# Designing a minibinder for a YhcH/YjgK/YiaL family protein

The target is a YhcH/YjgK/YiaL family protein from Methylotenera, or possibly one domain of it. Its binding site combines strands, loops and helical segments, with many polar side chains around a few hydrophobic ones.

Target sequence: MIIDTIDNIQRYAAMHALFPHVFEYIKTTDLLALPNGKHAILNDDIFVLIQRGIGQTKAESKLECHRKYIDIQLVLNGTDEMGWNPLADCQQAIDTFNTANDVHFFEDAPLNWLATPTNKFCIFFPEDAHSGMVSEHHLHKAVFKIAVNPTNQP

The starting design is a helical minibinder of 79 residues: DDFRKRVRDIIDSFFQQGEISSSEYLRLIVASKDPRFRDLFREYLERIQGVSDEEERLELLEELYERVEEEEERLEREQ

Here is the predicted structure of the unmutated complex.
């Protein structure tokens, strides 16, 4: 997993073939103006989920992982206290992996909490179990989904 | 069955569109399988199916989420 400030995001451009595309989108798009919900960026290979709302407590949150997509979670307003474990440290799976929604949840308590304020981001790979929308206050965030194995690369 | 499939499809759609949180999604999926909430889910499914506006449908789903939490607390007090 990665946590950093948006000004440093270019450091991670070489980690995935489509990261430069996402970083250019962040640079050239008024994310604050996007309505809530899903916005396609590059076919099914890149999209963003815009979320606004009151956060949940740490106790209410559950760790989750994804297999098809990498997450880049950028906080636009507020602070998200995201939980994190290496997936290998999770032993209490809830149900089976949900292929249709690309998600698996865990009852395991996070060993790490990552305070992610405005203009900071996290990158979560499939090996990163994470939770989010953790705040006592209103949050505005962008959750980018990048296909681990893109169907089309230039 | 057909009821569970329809409930699941609605909840999955809103989650895939980023309209509900992972916590809400998980709570609704688990609750939808619990017989104690069957009548509550049936009521809201009928109401959601009677509305074409997606914002109104989302408001009903959020109301269902709150009602599940309230009912769960009530049942825990009654044991």
């Amino acid at each position: 997993m990665i946590i950093d400030t948006i000004d440093n995001i270019q450091r991670y451009a070489a980690m995935h073939a489509l990261f430069p595309h996402v970083f250019e989108y962040i640079k050239t798009t008024d994310l604050l103006a996007l309505p809530n919900g899903k916005h396609a960026i590059l076919n099914d290979d890149i999209f963003v989920l815009i979320q606004r709302g009151i956060g949940q407590t740490k106790a209410e949150s559950k760790l989750e992982c994804h297999r098809k997509y990498i997450d880049i979670q950028l906080v636009l307003n507020g602070t998200d206290e995201m939980g994190w474990n290496p997936l290998a440290d999770c032993q209490q799976a809830i149900d089976t992996f949900n292929t249709a929604n690309d998600v698996h949840f865990f009852e395991d308590a996070p060993l790490n909490w990552l305070a992610t304020p405005t203009n900071k981001f996290c990158i979560f790979f499939p090996e990163d179990a994470h939770s989010g929308m953790v705040s006592e206050h209103h949050l505005h965030k962008a959750v980018f989904k990048i296909a681990v194995n893109p169907t089309n690369q230039p | 069955d057909d009821f569970r499939k329809r409930v699941r499809d609605i909840i999955d759609s809103f989650f895939q569109q980023g309209e509900i949180s992972s916590s809400e999604y998980l709570r609704l999926i688990v609750a939808s399988k619990d017989p104690r909430f069957r009548d509550l889910f049936r009521e809201y499914l009928e109401r959601i199916q009677g509305v074409s506006d997606e914002e109104e449908r989302l408001e009903l789903l959020e109301e269902l989420y709150e009602r599940v939490e309230e009912e769960e607390e009530r049942l825990e007090r009654e044991q």

All structures and binding outcomes here are computed from models of the interface, and none is measured. Each mutant is made from, and compared with, the current lead, which is the best design up to that point.

## Helix 2 and its approaches

True or false: Gln16Ile/Glu19Tyr/Leu26Glu raises the binder's predicted affinity.

Prediction: False; affinity goes down, and the mutant has no reliable bound arrangement. In the starting design, binder Gln16 in helix 1 hydrogen-bonds to target Asn101, and the loop residue Glu19 grazes target Asn36 and Gly37. Binder Leu26, in helix 2, rests against target Lys62, Ile94 and Phe105. Isoleucine cannot make the side-chain hydrogen bond, and glutamate brings charge to a largely nonpolar contact. Either could matter, as could the tyrosine.

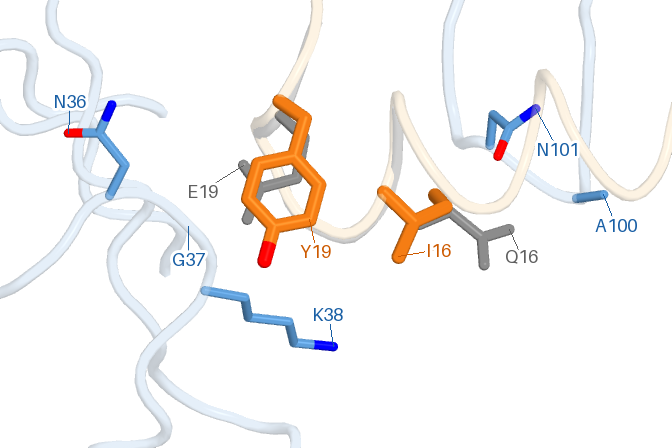
Gln16Ile and Glu19Tyr are laid onto the earlier design's pose near target Asn36, Gly37 and Asn101, with old side chains gray, new ones orange and target residues blue. Each close-up shows one of several predicted models, with close polar atoms joined by dashes; a bond that most other predictions lack is treated as absent in the text.

Is Leu26Ala predicted to be beneficial, detrimental or neutral?

Prediction: Detrimental. The model no longer places the binder with confidence. Alanine suits a helix, but its methyl group probably cannot span the distance to target Lys62, Ile94 and Phe105 as leucine does.

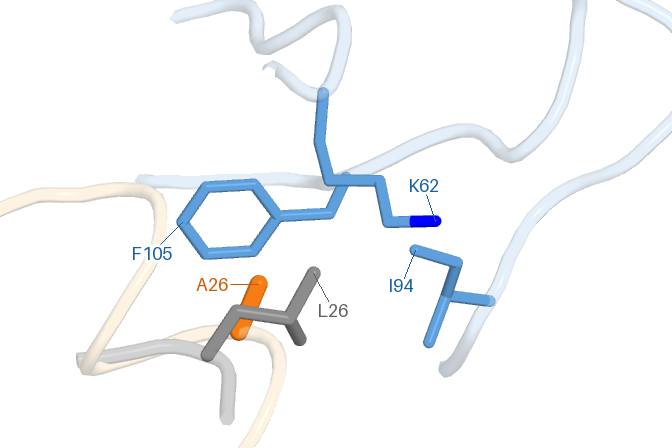
Leu26Ala is shown with target Lys62, Ile94 and Phe105.

Does Leu26Lys cost anything in modelled binding?

Prediction: Yes, binding is lost to a degree, and the pose becomes uncertain. Lysine has the length that alanine lacks, but it carries a positive charge toward target Lys62 and two hydrophobic side chains. Together, these single replacements suggest that binder position 26 needs both bulk and nonpolar character.

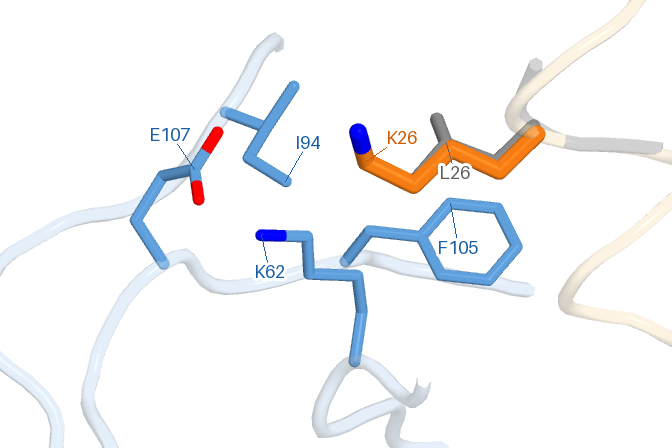
Leu26Lys is shown with target Lys62, Ile94, Phe105 and Glu107.

## Polar contacts along helices 1 and 2

Is predicted binding better after Arg4Leu/Gln17Asn/Tyr25Phe, or not?

Prediction: It is worse, with no dependable pose. Binder Arg4 has no lasting target contact in the current lead, while Gln17 bonds to target Lys38 backbone to backbone. Binder Tyr25 hydrogen-bonds to target Asn98 and Asn101 and leans on Phe105. Phenylalanine keeps the ring but lacks the hydroxyl, a plausible cause that this mutant does not isolate.

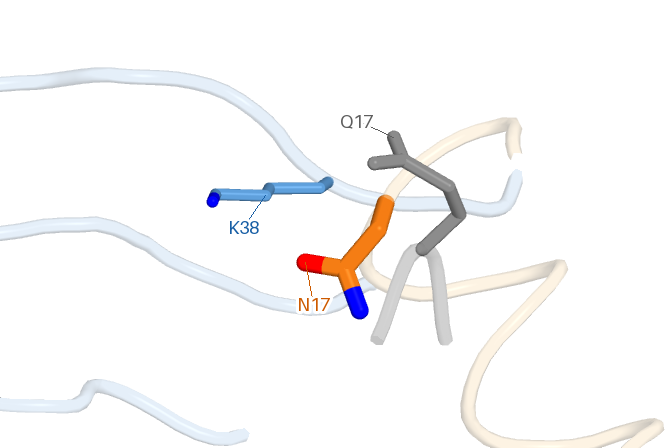
Gln17Asn is laid onto the earlier design's pose beside target Lys38.

True or false: Asp12Met boosts the computed affinity.

Prediction: False; affinity falls, and the binder finds no convincing placement. Binder Asp12, in helix 1, hydrogen-bonds to target Asn101. Methionine is longer and a poor hydrogen-bond partner, so it is probably ill matched to that amide.

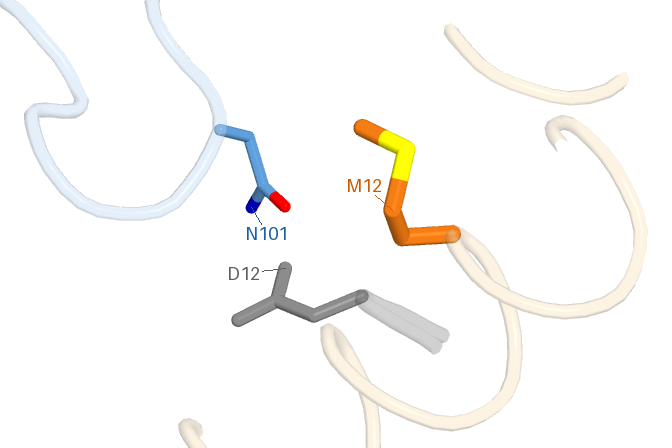
Asp12Met is shown with target Asn101.

Which label fits the predicted effect of Ser22Ile/Leu26Trp: beneficial, detrimental or neutral?

Prediction: Detrimental, and the bound arrangement is unresolved. Binder Ser22, early in helix 2, hydrogen-bonds to target Glu64 and touches Phe105, the same ring that binder Leu26 contacts. Isoleucine removes the hydroxyl, and both replacements add bulk. A lost hydrogen bond or crowding could explain the result.

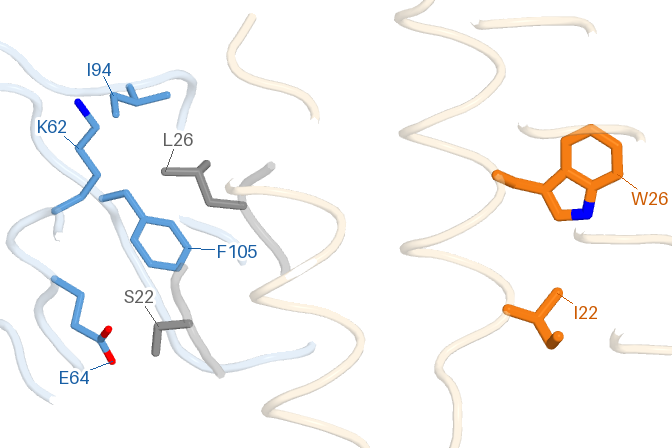
Ser22Ile and Leu26Trp are laid onto the earlier design's pose by target Lys62, Glu64, Ile94 and Phe105.

Does Leu26Tyr/Lys33Tyr carry a cost in predicted binding?

Prediction: No cost; binding holds at about the same level, and the current lead stays. Binder Tyr26 covers target Lys62, Ile94 and Phe105 as leucine does, so an aromatic ring can fit here. Further along helix 2, Lys33 gives up its salt bridge with target Asp95, and Tyr33 finds no steady partner. The bridge may be dispensable, or a gain at position 26 may offset its loss.

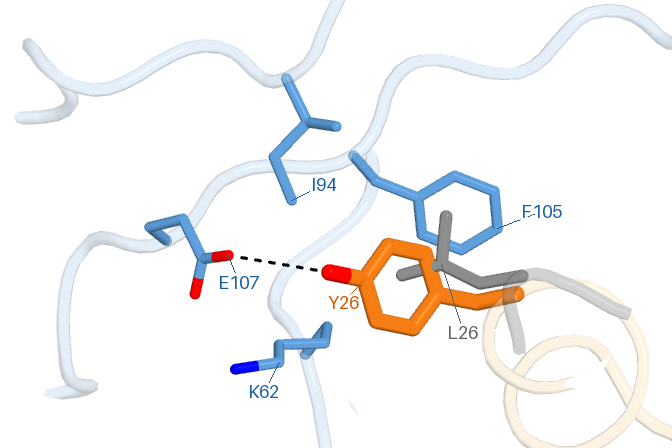
Leu26Tyr is shown with target Lys62, Ile94, Phe105 and Glu107.

## The loop and the start of helix 2

Does modelled binding get better with Gly18Ser, or not?

Prediction: It gets worse, and no pose is well supported. Binder Gly18 lies in the loop between helices 1 and 2, just brushing target Gly37, Leu49 and Ile50. Such light contacts do not explain the loss. The loop may need a backbone conformation that favors glycine, or there may be no room for a side chain.

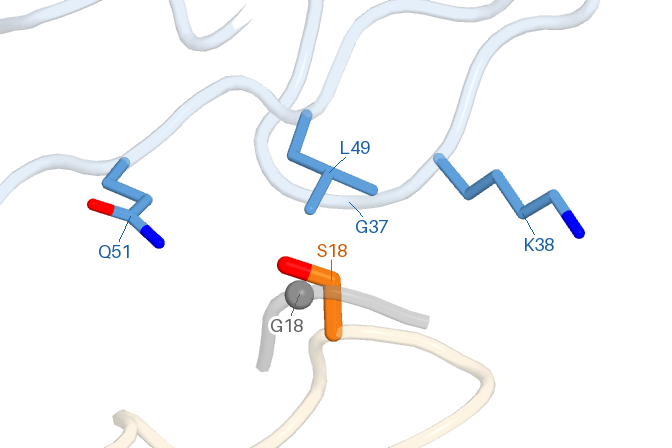
Gly18Ser is shown with target Gly37, Lys38, Leu49 and Gln51.

True or false: Tyr25Leu/Leu26Arg strengthens predicted binding.

Prediction: False; binding weakens, and the model cannot settle on a complex. Leucine lacks the hydroxyl with which binder Tyr25 can bond to target Asn98 and Asn101, and offers no ring to Phe105. Arginine at position 26 brings positive charge near target Lys62, as lysine does. Both are plausible liabilities, with unknown shares in the result.

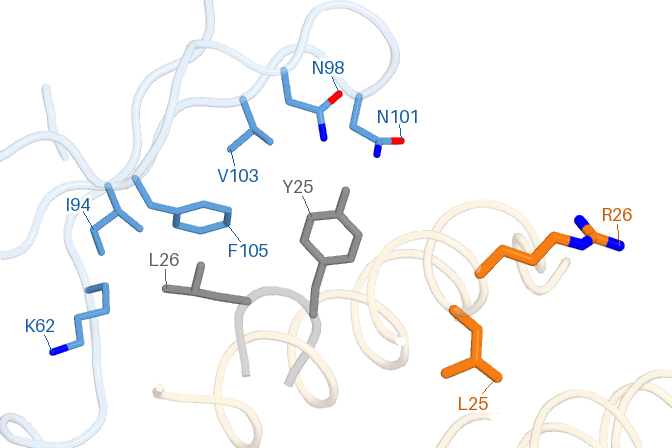
Tyr25Leu and Leu26Arg are laid onto the earlier design's pose among target Lys62, Ile94, Asn98, Asn101 and Phe105.

In the model, is Gln16His/Ser22Tyr/Ser23Gln beneficial, detrimental or neutral?

Prediction: Detrimental, with no trustworthy pose. In the current lead, binder Gln16, Ser22 and Ser23 hydrogen-bond to target Asn101, Glu64 and Gln56, respectively. The new side chains can all form hydrogen bonds, but their reach and shape differ. Tyrosine in a space occupied by serine is one suspect, though it is not tested alone.

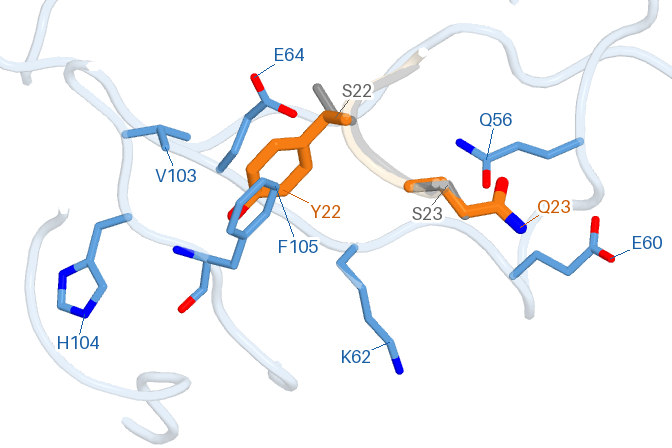
Ser22Tyr and Ser23Gln are laid onto the earlier design's pose near target Gln56, Glu64 and Phe105.

## Helix 1 opposite target Asn101

Is there a predicted binding cost to Asp12Gln?

Prediction: Yes, binding declines, and the binder's placement is in doubt. Unlike methionine, glutamine could readily take over the hydrogen bond from binder Asp12 to target Asn101. Both are longer than aspartate, however, which suggests that polarity is not enough and length matters.

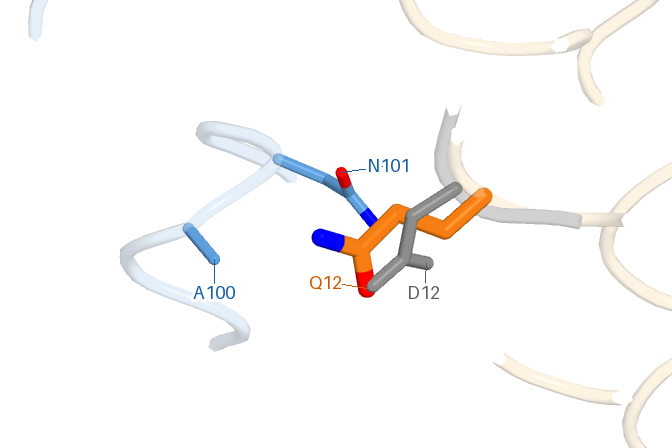
Asp12Gln is shown with target Ala100 and Asn101.

Is computed binding better after Asp12Ser, or not?

Prediction: Better, by a large margin, and this mutant becomes the current lead. Binder Ser12 keeps the hydrogen bond to target Asn101, so an unchanged partner does not itself explain the gain. A short, uncharged side chain may let helix 1 sit more comfortably, which fits the losses with methionine and glutamine. In this design, binder Gln16 also bonds to the backbone of target Ala100.

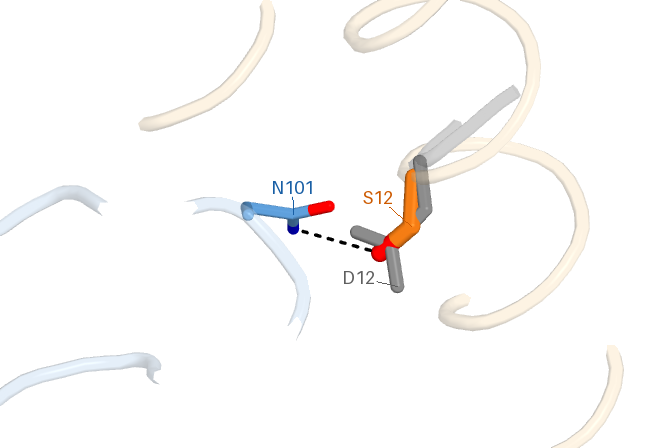
Asp12Ser is shown with target Asn101.

## Contacts with target Lys38, Asn101 and Asp95

True or false: Gln17Asn improves the predicted affinity of the Ser12 design.

Prediction: False; affinity drops sharply, and no reliable pose remains. Binder Gln17 bonds to target Lys38 through the backbone, which asparagine could also do, so the contacts leave this loss unexplained. Asparagine favors helices less than glutamine does and may disturb the end of helix 1 in this sequence.

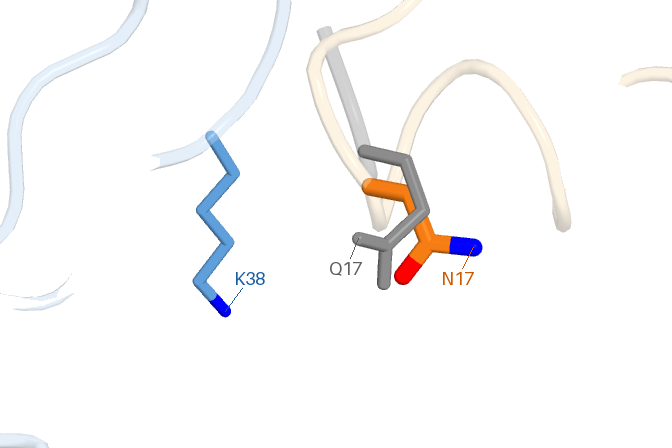
Gln17Asn is shown with target Lys38.

Should Gln16Glu/Tyr25Gln/Lys33Ala be labelled beneficial, detrimental or neutral for modelled binding?

Prediction: Strongly detrimental, leaving the complex poorly defined. Glutamate cannot donate a hydrogen bond to the backbone of target Ala100 as binder Gln16 can. Glutamine at position 25 lacks the ring that lies against target Asn101 and Phe105, and alanine at 33 cannot pair with target Asp95. Any of these changes may contribute.

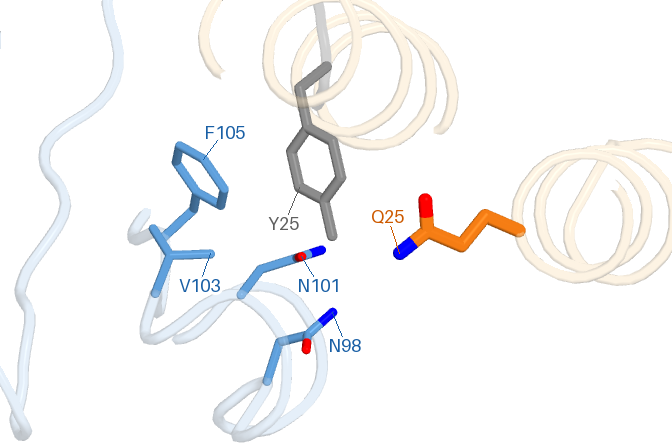
Tyr25Gln is laid onto the earlier design's pose by target Asn98, Asn101, Val103 and Phe105.

Does Ser12Asp/Phe15Trp/Lys33Asp cost any predicted binding?

Prediction: Yes, some binding is lost, although the binder still docks. Binder Asp12 hydrogen-bonds to and presses against target Asn101. Trp15 keeps the contact that Phe15 makes with Asn101 and extends it to target Val103, while Asp33 loses the salt bridge to target Asp95. Undoing the serine replacement is a likely contributor, given its effect alone, but the tryptophan and the charge reversal cannot be judged separately.

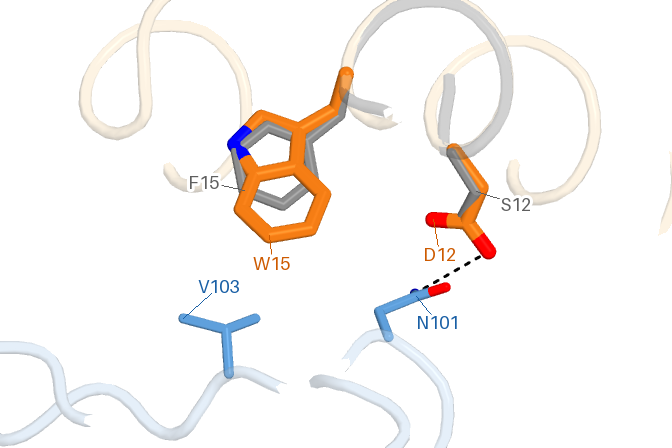
Ser12Asp and Phe15Trp are shown with target Asn101 and Val103.

## The loop and helix 2 near target Gln56 and Glu60

Is predicted binding better with Gln17Asn/Glu19Leu/Ser23His, or not?

Prediction: Better, yes, and all three replacements join Ser12 in the current lead. Binder Asn17 keeps the backbone bond to target Lys38. Leu19 settles against target Gly37, which glutamate only grazes. His23 retains the hydrogen bond that serine makes to target Gln56 and adds close contact with Gln56 and Glu60. Because Gln17Asn alone is predicted to be very damaging, the added packing at position 19, 23 or both probably compensates for it or changes its effect.

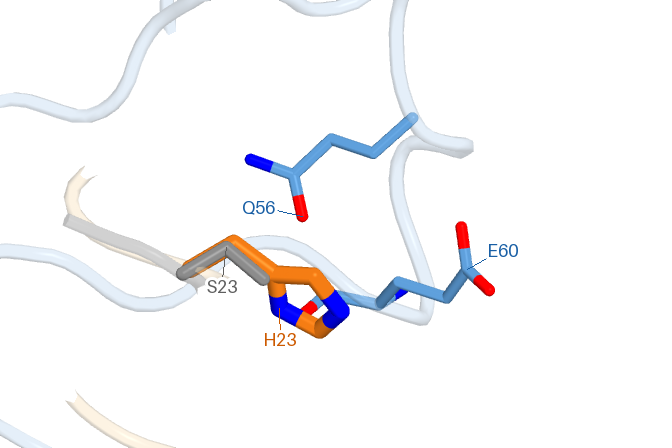
Ser23His is shown with target Gln56 and Glu60.

True or false: Ser21Ala/Lys33Arg increases the modelled affinity.

Prediction: True; affinity goes up, and both replacements are carried forward. In the binder's loop, Ser21 has no steady target contact, whereas Ala21 lightly touches target Gln51 and Met133. Arg33 preserves the salt bridge with target Asp95. Elsewhere, binder His23 loses its hydrogen bond to target Gln56 but gains contact with Met133, and binder Arg27 forms a salt bridge with target Glu60. Helix 2 may have shifted slightly, though neither replacement can take the credit alone.

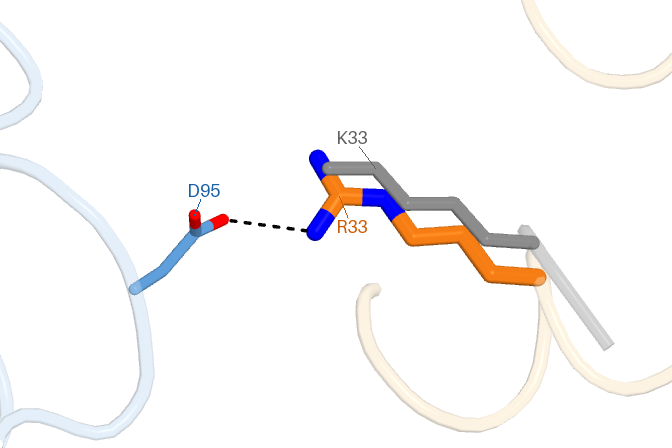
Lys33Arg is shown with target Asp95.

## The interface as a whole

The best design overall carries Asp12Ser/Gln17Asn/Glu19Leu/Ser21Ala/Ser23His/Lys33Arg. It is predicted to bind far better than the starting design, with a confidently modelled interface.

Final sequence: DDFRKRVRDIISSFFQNGLIASHEYLRLIVASRDPRFRDLFREYLERIQGVSDEEERLELLEELYERVEEEEERLEREQ

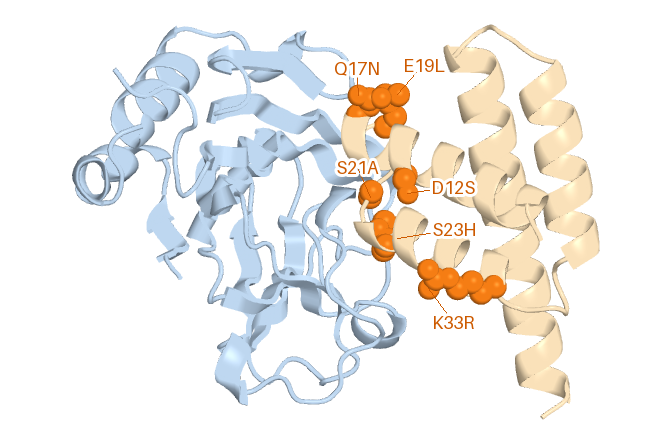
The final complex is shown with the target pale blue, the binder pale orange and the side chains that differ from the start as orange spheres.

On helix 1, the predictions favor a small, neutral hydrogen-bonding side chain at binder position 12, with serine the best of those tried. Binder Phe15, Gln16 and Tyr25 join it around target Asn101, and Tyr25 also reaches Asn98 and Phe105. On helix 2, they favor an uncharged, substantial side chain at position 26, leucine or possibly tyrosine, against target Lys62, Ile94 and Phe105. Binder Ser22 supplies a compact partner for target Glu64. The support for keeping positions 15, 16, 22 and 25 comes only from combined replacements.

Around this center, the predictions favor binder Gly18 and a backbone bond from position 17 to target Lys38. Leu19 and His23 add packing, and Arg27 and Arg33 complement target Glu60 and Asp95. Binder Glu69, in helix 4, remains near the like charge of target Glu60, with an untested effect. The replacements to avoid, by these predictions, are long side chains at binder position 12, alanine or a charged residue at 26, serine at 18, and asparagine at 17 without the accompanying changes at 19 and 23.